# Mutations in a minibinder against EhRabX29

The target was the putative GTP-binding protein EhRabX29 from Entamoeba.

Target sequence: MINRKLFKFGKGVNILFVGEKDCGKTSLITRYINDIYFDSKLDHEESRLKDFEMNGEKVEIKLHEFRQSEYNEDETVSIFRKANAIIFLFPSDVGMEEMQKWMMYVDRFITDDKLWFIIQTKTDLGKMDIPVEQRRTFTFKHSFNQYFEVSSKTGEGVKETMDIIIDLTVKKFIHFDVDEKPVKLEKRQCVIV

Starting binder sequence: RREKARRFFRRQGDIEAYVARRRIERLRREGGSPGAIARLRRKQERNLRSHRRFAARYLRALR

All structures and outcomes described here were computed, and none was confirmed by experiment.

## 1. Ile15→Met

Ile15, in the binder's first helix, lay against the target's strand residues Gln146 and Phe148. With Ile15→Met in place, predicted binding stayed about level, and the starting sequence remained the working design.

The binder shifted, Met15 reached the target's Asn145 and Leu168, and binder Asn47 gained a hydrogen bond to target Arg136. The flexible methionine appeared to trade one set of neighbors for a comparable one.

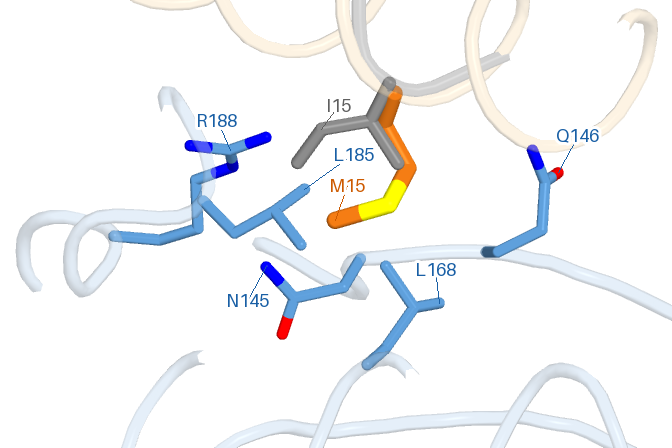
Ile15→Met near target Asn145, Gln146 and Leu168, with the old binder laid onto the new pose and the old side chain gray, the new one orange and target residues blue. These views use one predicted model apiece and draw its polar contacts as dashes; the text follows the consensus of the predictions, so the two can differ.

## 2. Glu16→Trp

Glu16, in the first helix, formed a salt bridge with the target's Arg136. Against the target, the Glu16→Trp variant was predicted to perform worse than the working design and was set aside.

The variant could not be placed on the target with confidence. Tryptophan removed the negative charge and added a large, rigid ring that may have been difficult to accommodate.

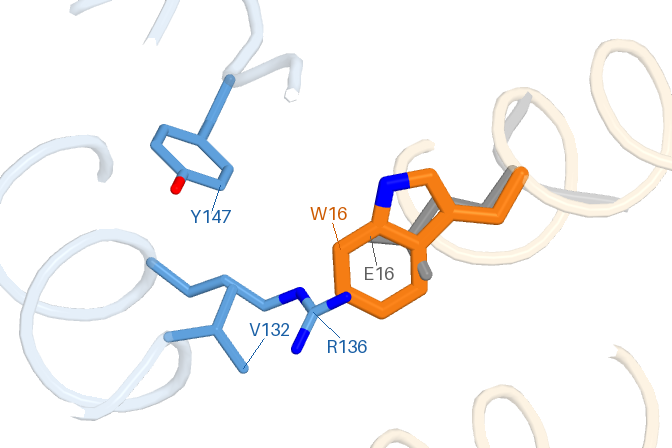
Glu16→Trp near target Val132, Arg136 and Tyr147, with the variant laid onto the earlier pose.

## 3. Gly13→Leu + Ser50→Gly

Gly13, in the first helix, had no steady contact with the target, while Ser50, in the second, hydrogen-bonded to target Glu133. The binder with both mutations was expected to bind more avidly and became the working design.

Leu13 also made no steady contact, Gly50 only grazed target Arg136, and binder Glu16 lost its salt bridge to that arginine. These contacts did not explain the gain. Leucine may have steadied the first helix, since it favors helices more than glycine does, or removing the serine may have allowed a closer fit. Neither mutation was tested alone.

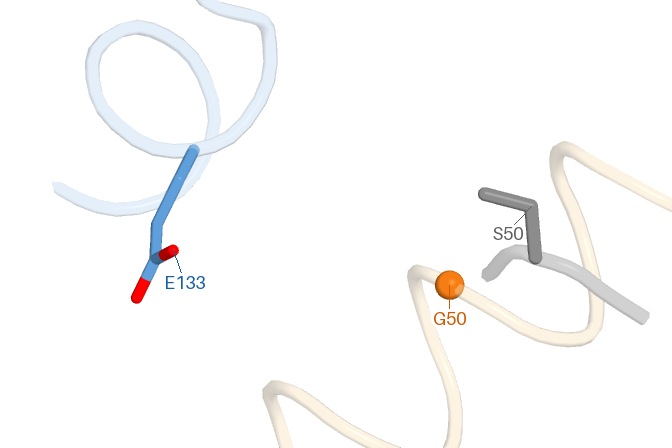
Ser50→Gly beside target Glu133.

## 4. Asp14→Leu + Asn47→Trp

Asp14, in the first helix, lacked a lasting target contact, and Asn47, in the second, hydrogen-bonded through its backbone to target Arg136. With both mutations in place, predicted binding fell, and neither was kept.

Leu14 stayed out of contact and Trp47 retained the backbone bond. Binder Glu16 gained a hydrogen bond to target Gln146, and binder Phe54 reached target Phe140. However, the binder's Ala5, Arg23 and His51 lost their packing against the target's Phe140, Glu160 and Arg136, respectively. These scattered changes suggested a less favorable seating of the helices.

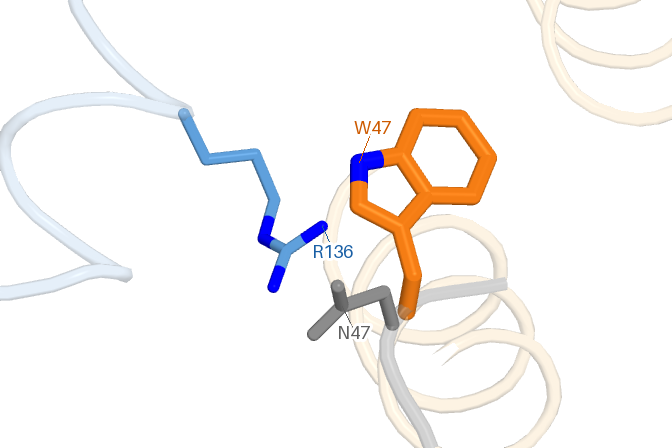
Asn47→Trp beside target Arg136, with the old binder laid onto the new pose.

## 5. Val19→Ala + Arg26→Glu + Phe54→Ala

In the first helix, Val19 touched target Ile164, while Arg26 lay against target Lys159 and formed a salt bridge with Glu160. Phe54, in the second helix, covered the target's Glu133, Arg136 and Thr137. The variant was predicted to perform far worse than the working design and was dropped.

No reliable pose emerged. The alanines removed hydrophobic surface from both helices, and Glu26 probably placed a negative charge near target Glu160. Any of these changes could have contributed.

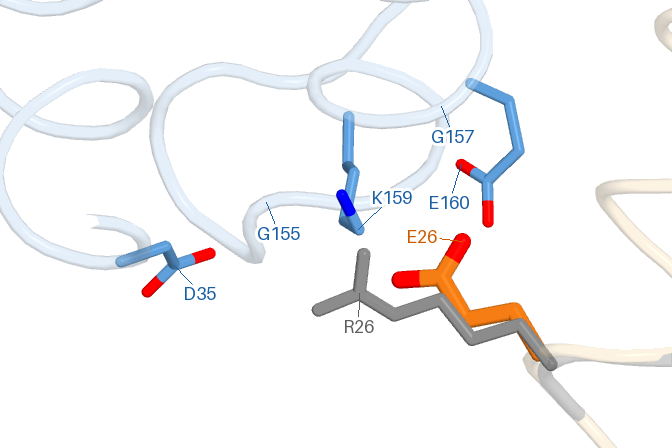
Arg26→Glu near target Lys159 and Glu160, with the variant laid onto the earlier pose.

## 6. His51→Phe

His51, in the second helix, rested against target Arg136. The binder with His51→Phe was expected to bind less avidly than the working design, so histidine stayed.

Phe51 still touched Arg136, but the binder moved. Histidine's smaller ring, with its polar nitrogens, probably suited this charged neighborhood better than a larger hydrocarbon ring.

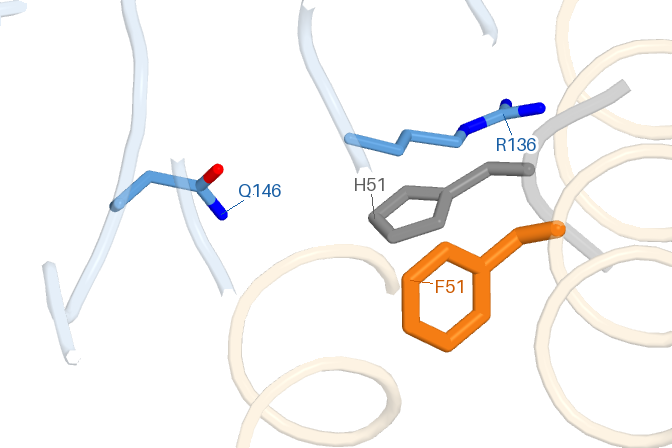
His51→Phe near target Arg136 and Gln146.

## 7. Phe54→Ile

Phe54, in the second helix, lay across the target's helical residues Glu133, Arg136 and Thr137. With Phe54→Ile in place, predicted binding dropped, and phenylalanine was retained.

Ile54 touched Glu133 and Arg136 but no longer Thr137, and the pose changed. Binder Glu16 recovered its salt bridge to Arg136, whereas binder Asn47 lost its backbone bond to that residue and binder Arg26 stopped packing against target Glu160. A short, branched side chain seemed to cover this surface less well than a flat ring.

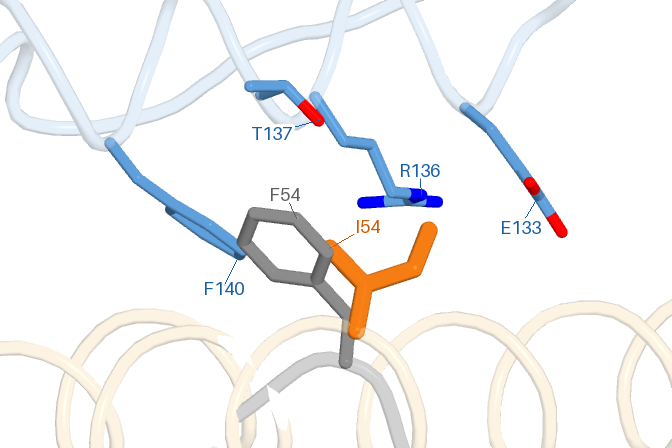
Phe54→Ile near target Glu133, Arg136, Thr137 and Phe140.

## 8. Val19→Leu + Asn47→Tyr

Val19, in the first helix, met target Ile164, and the backbone of Asn47, in the second, bonded to target Arg136. Against the target, this variant was modelled as performing worse than the working design and was not carried forward.

Leu19 added contact with target Phe148, and Tyr47 reached target Val132 while keeping the backbone bond. The binder shifted and made other new contacts, but its Ala5, Phe8 and Arg23 lost packing against the target's Phe140, Ser143 and Glu160, respectively. The extra bulk may have bought local contact at the expense of the overall fit.

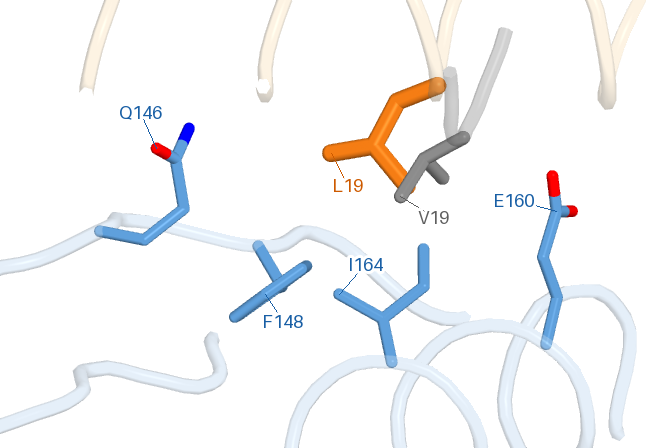
Val19→Leu near target Gln146, Phe148, Glu160 and Ile164.

## 9. Ala5→Ser + Phe9→Lys + Asp14→Phe

Ala5 and Phe9, a turn apart in the first helix, both touched target Phe140, whereas Asp14 had no steady partner on the target. The binder with these mutations was expected to bind far less avidly than the working design and was discarded.

Its placement was too uncertain to assign contacts. A hydroxyl and a charged amine would make poor replacements for the nonpolar groups around Phe140, although an effect of Phe14 could not be excluded.

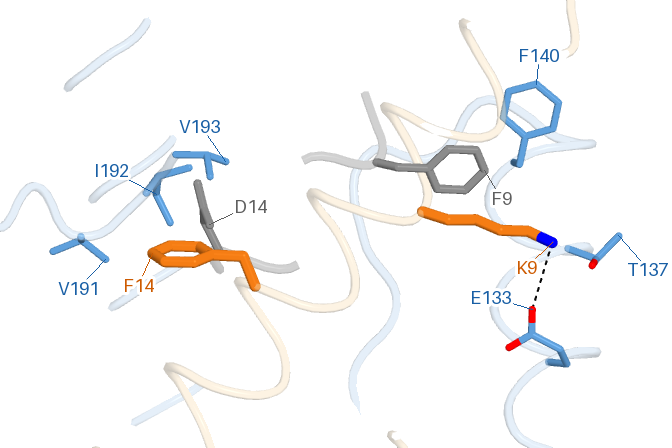
Asp14→Phe + Phe9→Lys, shown with target Glu133, Thr137, Phe140 and Val191 to Val193.

## 10. Ala5→Gly + Arg22→Pro

In the first helix, Ala5 lay against target Phe140 and Arg22 only brushed target Glu160. With both mutations in place, predicted binding fell sharply, and the working design stood.

No dependable pose was found. Glycine removed the methyl group that met Phe140 and made the backbone more flexible, while proline cannot donate the backbone hydrogen bond needed within a helix. Disruption of the helix itself was a plausible cause.

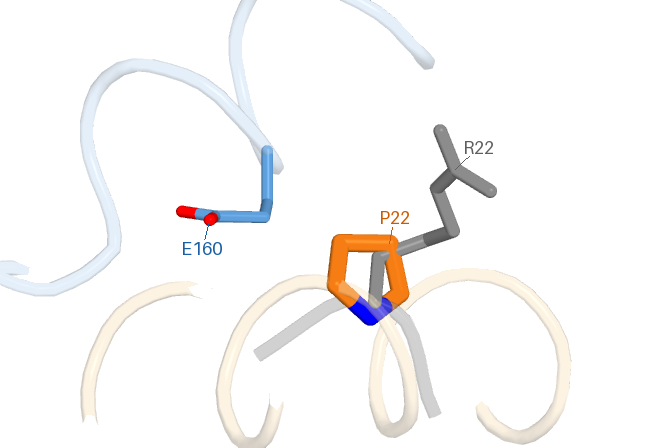
Arg22→Pro near target Glu160, with the variant laid onto the earlier pose.

## 11. Phe9→Val + His51→Tyr

Phe9, in the first helix, contacted target Phe140, and His51, in the second, contacted target Arg136. The variant was predicted to perform worse than the working design and was rejected.

Val9 hardly reached Phe140, while Tyr51 touched both Arg136 and Phe140. The binder's Gln12, Glu16 and Asn47 gained contacts, but its Ala5 left Phe140 and its Phe54 left target Glu133. Poorer coverage of Phe140 by the first helix may have mattered, as may a larger ring at position 51, which had already fared poorly with phenylalanine.

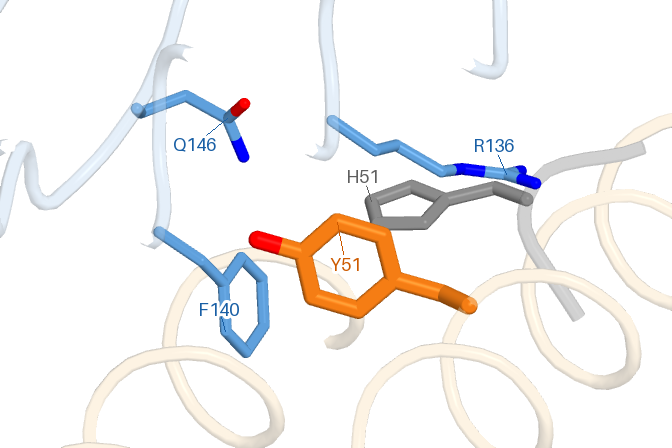
His51→Tyr near target Arg136, Phe140 and Gln146.

## 12. Arg26→Phe

Arg26, in the first helix, lay along the target's Lys159 and Glu160 and formed a salt bridge with the latter. The binder with Arg26→Phe was expected to bind more avidly and became the working design.

Phe26 rested against Glu160, without the salt bridge. An exposed ion pair often contributes little because water competes for both charges. The ring may have covered the glutamate's hydrocarbon portion more effectively while removing a positive charge near Lys159.

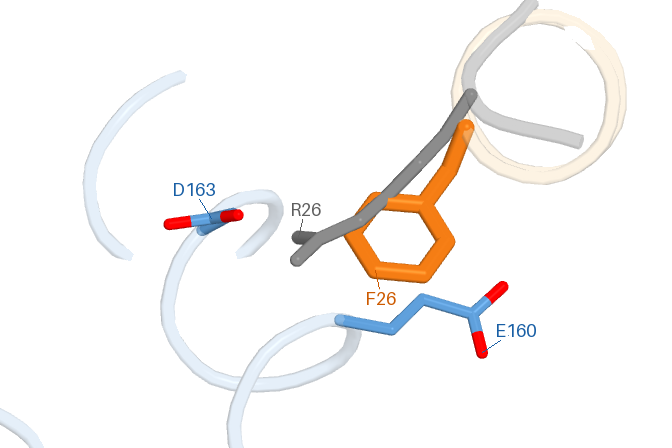
Arg26→Phe near target Glu160 and Asp163, with the old binder laid onto the new pose.

## 13. Ala17→Val + Arg22→Ala + Asn47→Glu

In the first helix, Ala17 made no steady target contact, while Arg22 now lay on target Ile164 and formed a salt bridge with Asp167. Asn47, in the second helix, had its backbone bond to target Arg136. With these mutations in place, predicted binding was roughly unchanged, and none was adopted.

Val17 remained out of contact, and Ala22 still touched Ile164 but lost the salt bridge. Glu47 kept the backbone bond and paired with the target's Arg135 and Arg136, and binder Arg11 gained a hydrogen bond to the backbone of target Asp112. Gains and losses may have cancelled.

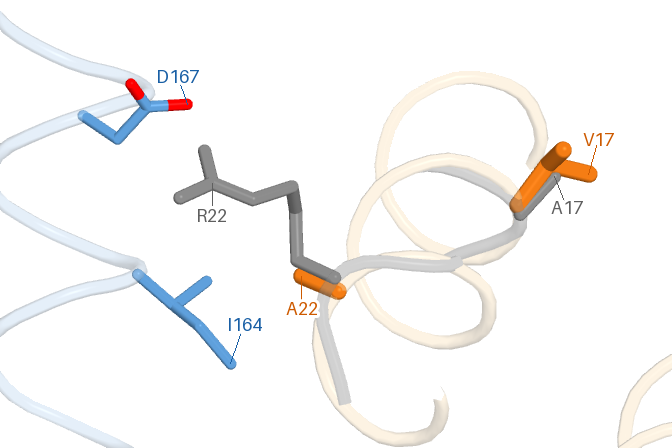
Arg22→Ala + Ala17→Val, shown with target Ile164 and Asp167.

## 14. Phe8→Ile + Glu45→Asp + Asn47→Glu

Phe8, in the first helix, touched the target's Phe140 and Ser143. In the second helix, Glu45 had no lasting target contact and Asn47 bonded through its backbone to target Arg136. The variant was predicted to perform better and became the working design.

Ile8 touched Phe140 but not Ser143, and binder Gln12 gained a hydrogen bond to the backbone of target Thr139. Asp45 stayed out of contact, and Glu47 kept the backbone bond but this time formed no salt bridge. The smaller residue at position 8 may have let Gln12 approach the target, though no single mutation could be credited.

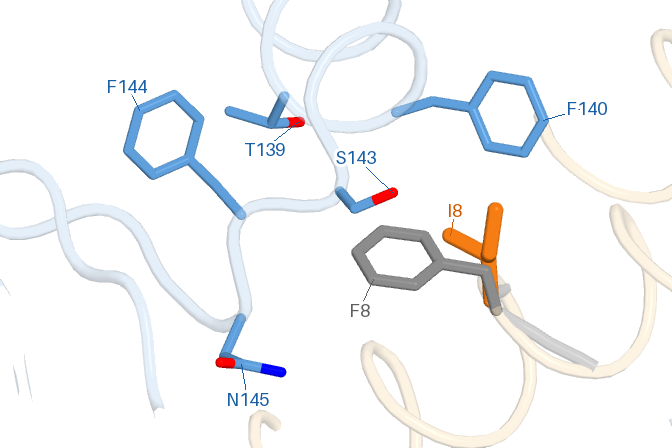
Phe8→Ile near target Thr139, Phe140, Ser143, Phe144 and Asn145.

## 15. Gln12→Val + Arg22→Leu + Phe54→Trp

In the first helix, Gln12 hydrogen-bonded to the backbone of target Thr139 and Phe144, and Arg22 met target Ile164 and paired with Asp167. Phe54, in the second helix, lay on target Arg136 and Thr137. The binder with these mutations was expected to bind less avidly than the working design and was set aside.

Val12 only skimmed the target from Phe144 to Gln146, Leu22 touched Ile164 and Asp167 without a salt bridge, and Trp54 extended to target Glu133 and Phe140. As the pose shifted, binder Phe26 gained target Asp163 and Ile164, and binder Val19 lost target Phe148. The added packing apparently did not offset the lost polar bonds and altered fit.

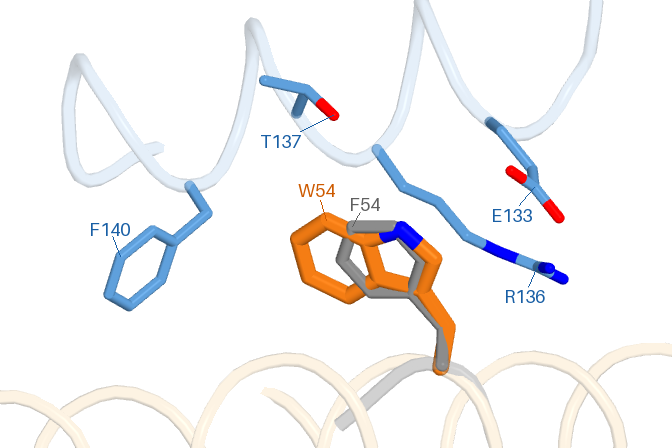
Phe54→Trp near target Glu133, Arg136, Thr137 and Phe140.

## The resulting design

The best design overall came from candidate 14 and carried Phe8→Ile + Gly13→Leu + Arg26→Phe + Glu45→Asp + Asn47→Glu + Ser50→Gly. It was predicted to bind far better than the starting design, with a confidently modelled interface.

Final binder sequence: RREKARRIFRRQLDIEAYVARRRIEFLRREGGSPGAIARLRRKQDRELRGHRRFAARYLRALR

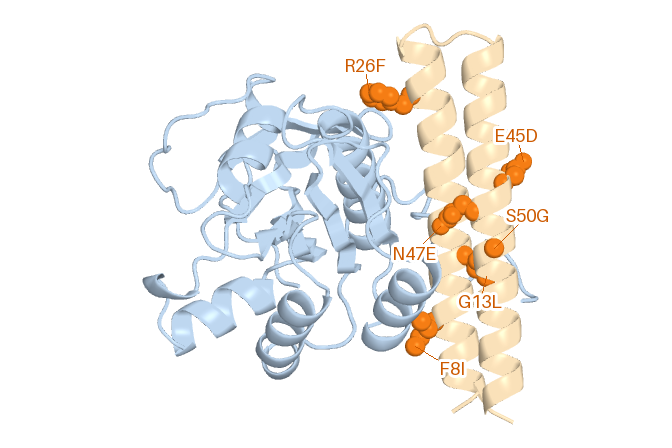
The final complex, with the target pale blue, the binder pale orange and the side chains that differ from the start as orange spheres.

## What the predictions favored

The predictions favored nonpolar cover for target Phe140, supplied by the binder's Ala5, Ile8, Phe9 and Tyr58. Nearby, binder Gln12 provided a polar amide for the backbone of target Thr139 and Phe144. Further along the first helix, the compact Val19 met the target's Gln146, Phe148 and Ile164, while binder Tyr18 lay against target Asp167, Leu168 and Lys171. Position 15 accepted either isoleucine or methionine.

The target's acidic residues Asp167, Glu160 and Glu133 paired with the binder's Arg22, Arg23 and Arg57, respectively. Charge pairing was not always preferred, however: at binder position 26, beside target Lys159 and Glu160, phenylalanine outperformed arginine. Around target Arg136, the favored binder residues were histidine at 51 and phenylalanine at 54, each supported by a single mutation, along with a backbone hydrogen bond from position 47.

The predictions argued against tryptophan at binder position 16, phenylalanine at 51 and isoleucine at 54. Less directly, because the mutations came in groups, they also disfavored polar or smaller residues at 5 and 9, valine at 12, proline within the first helix, glutamate at 26, large rings at 47, and changes in size at 19 and 54. Added bulk that made new contacts was repeatedly disfavored when it came with losses elsewhere along the helices.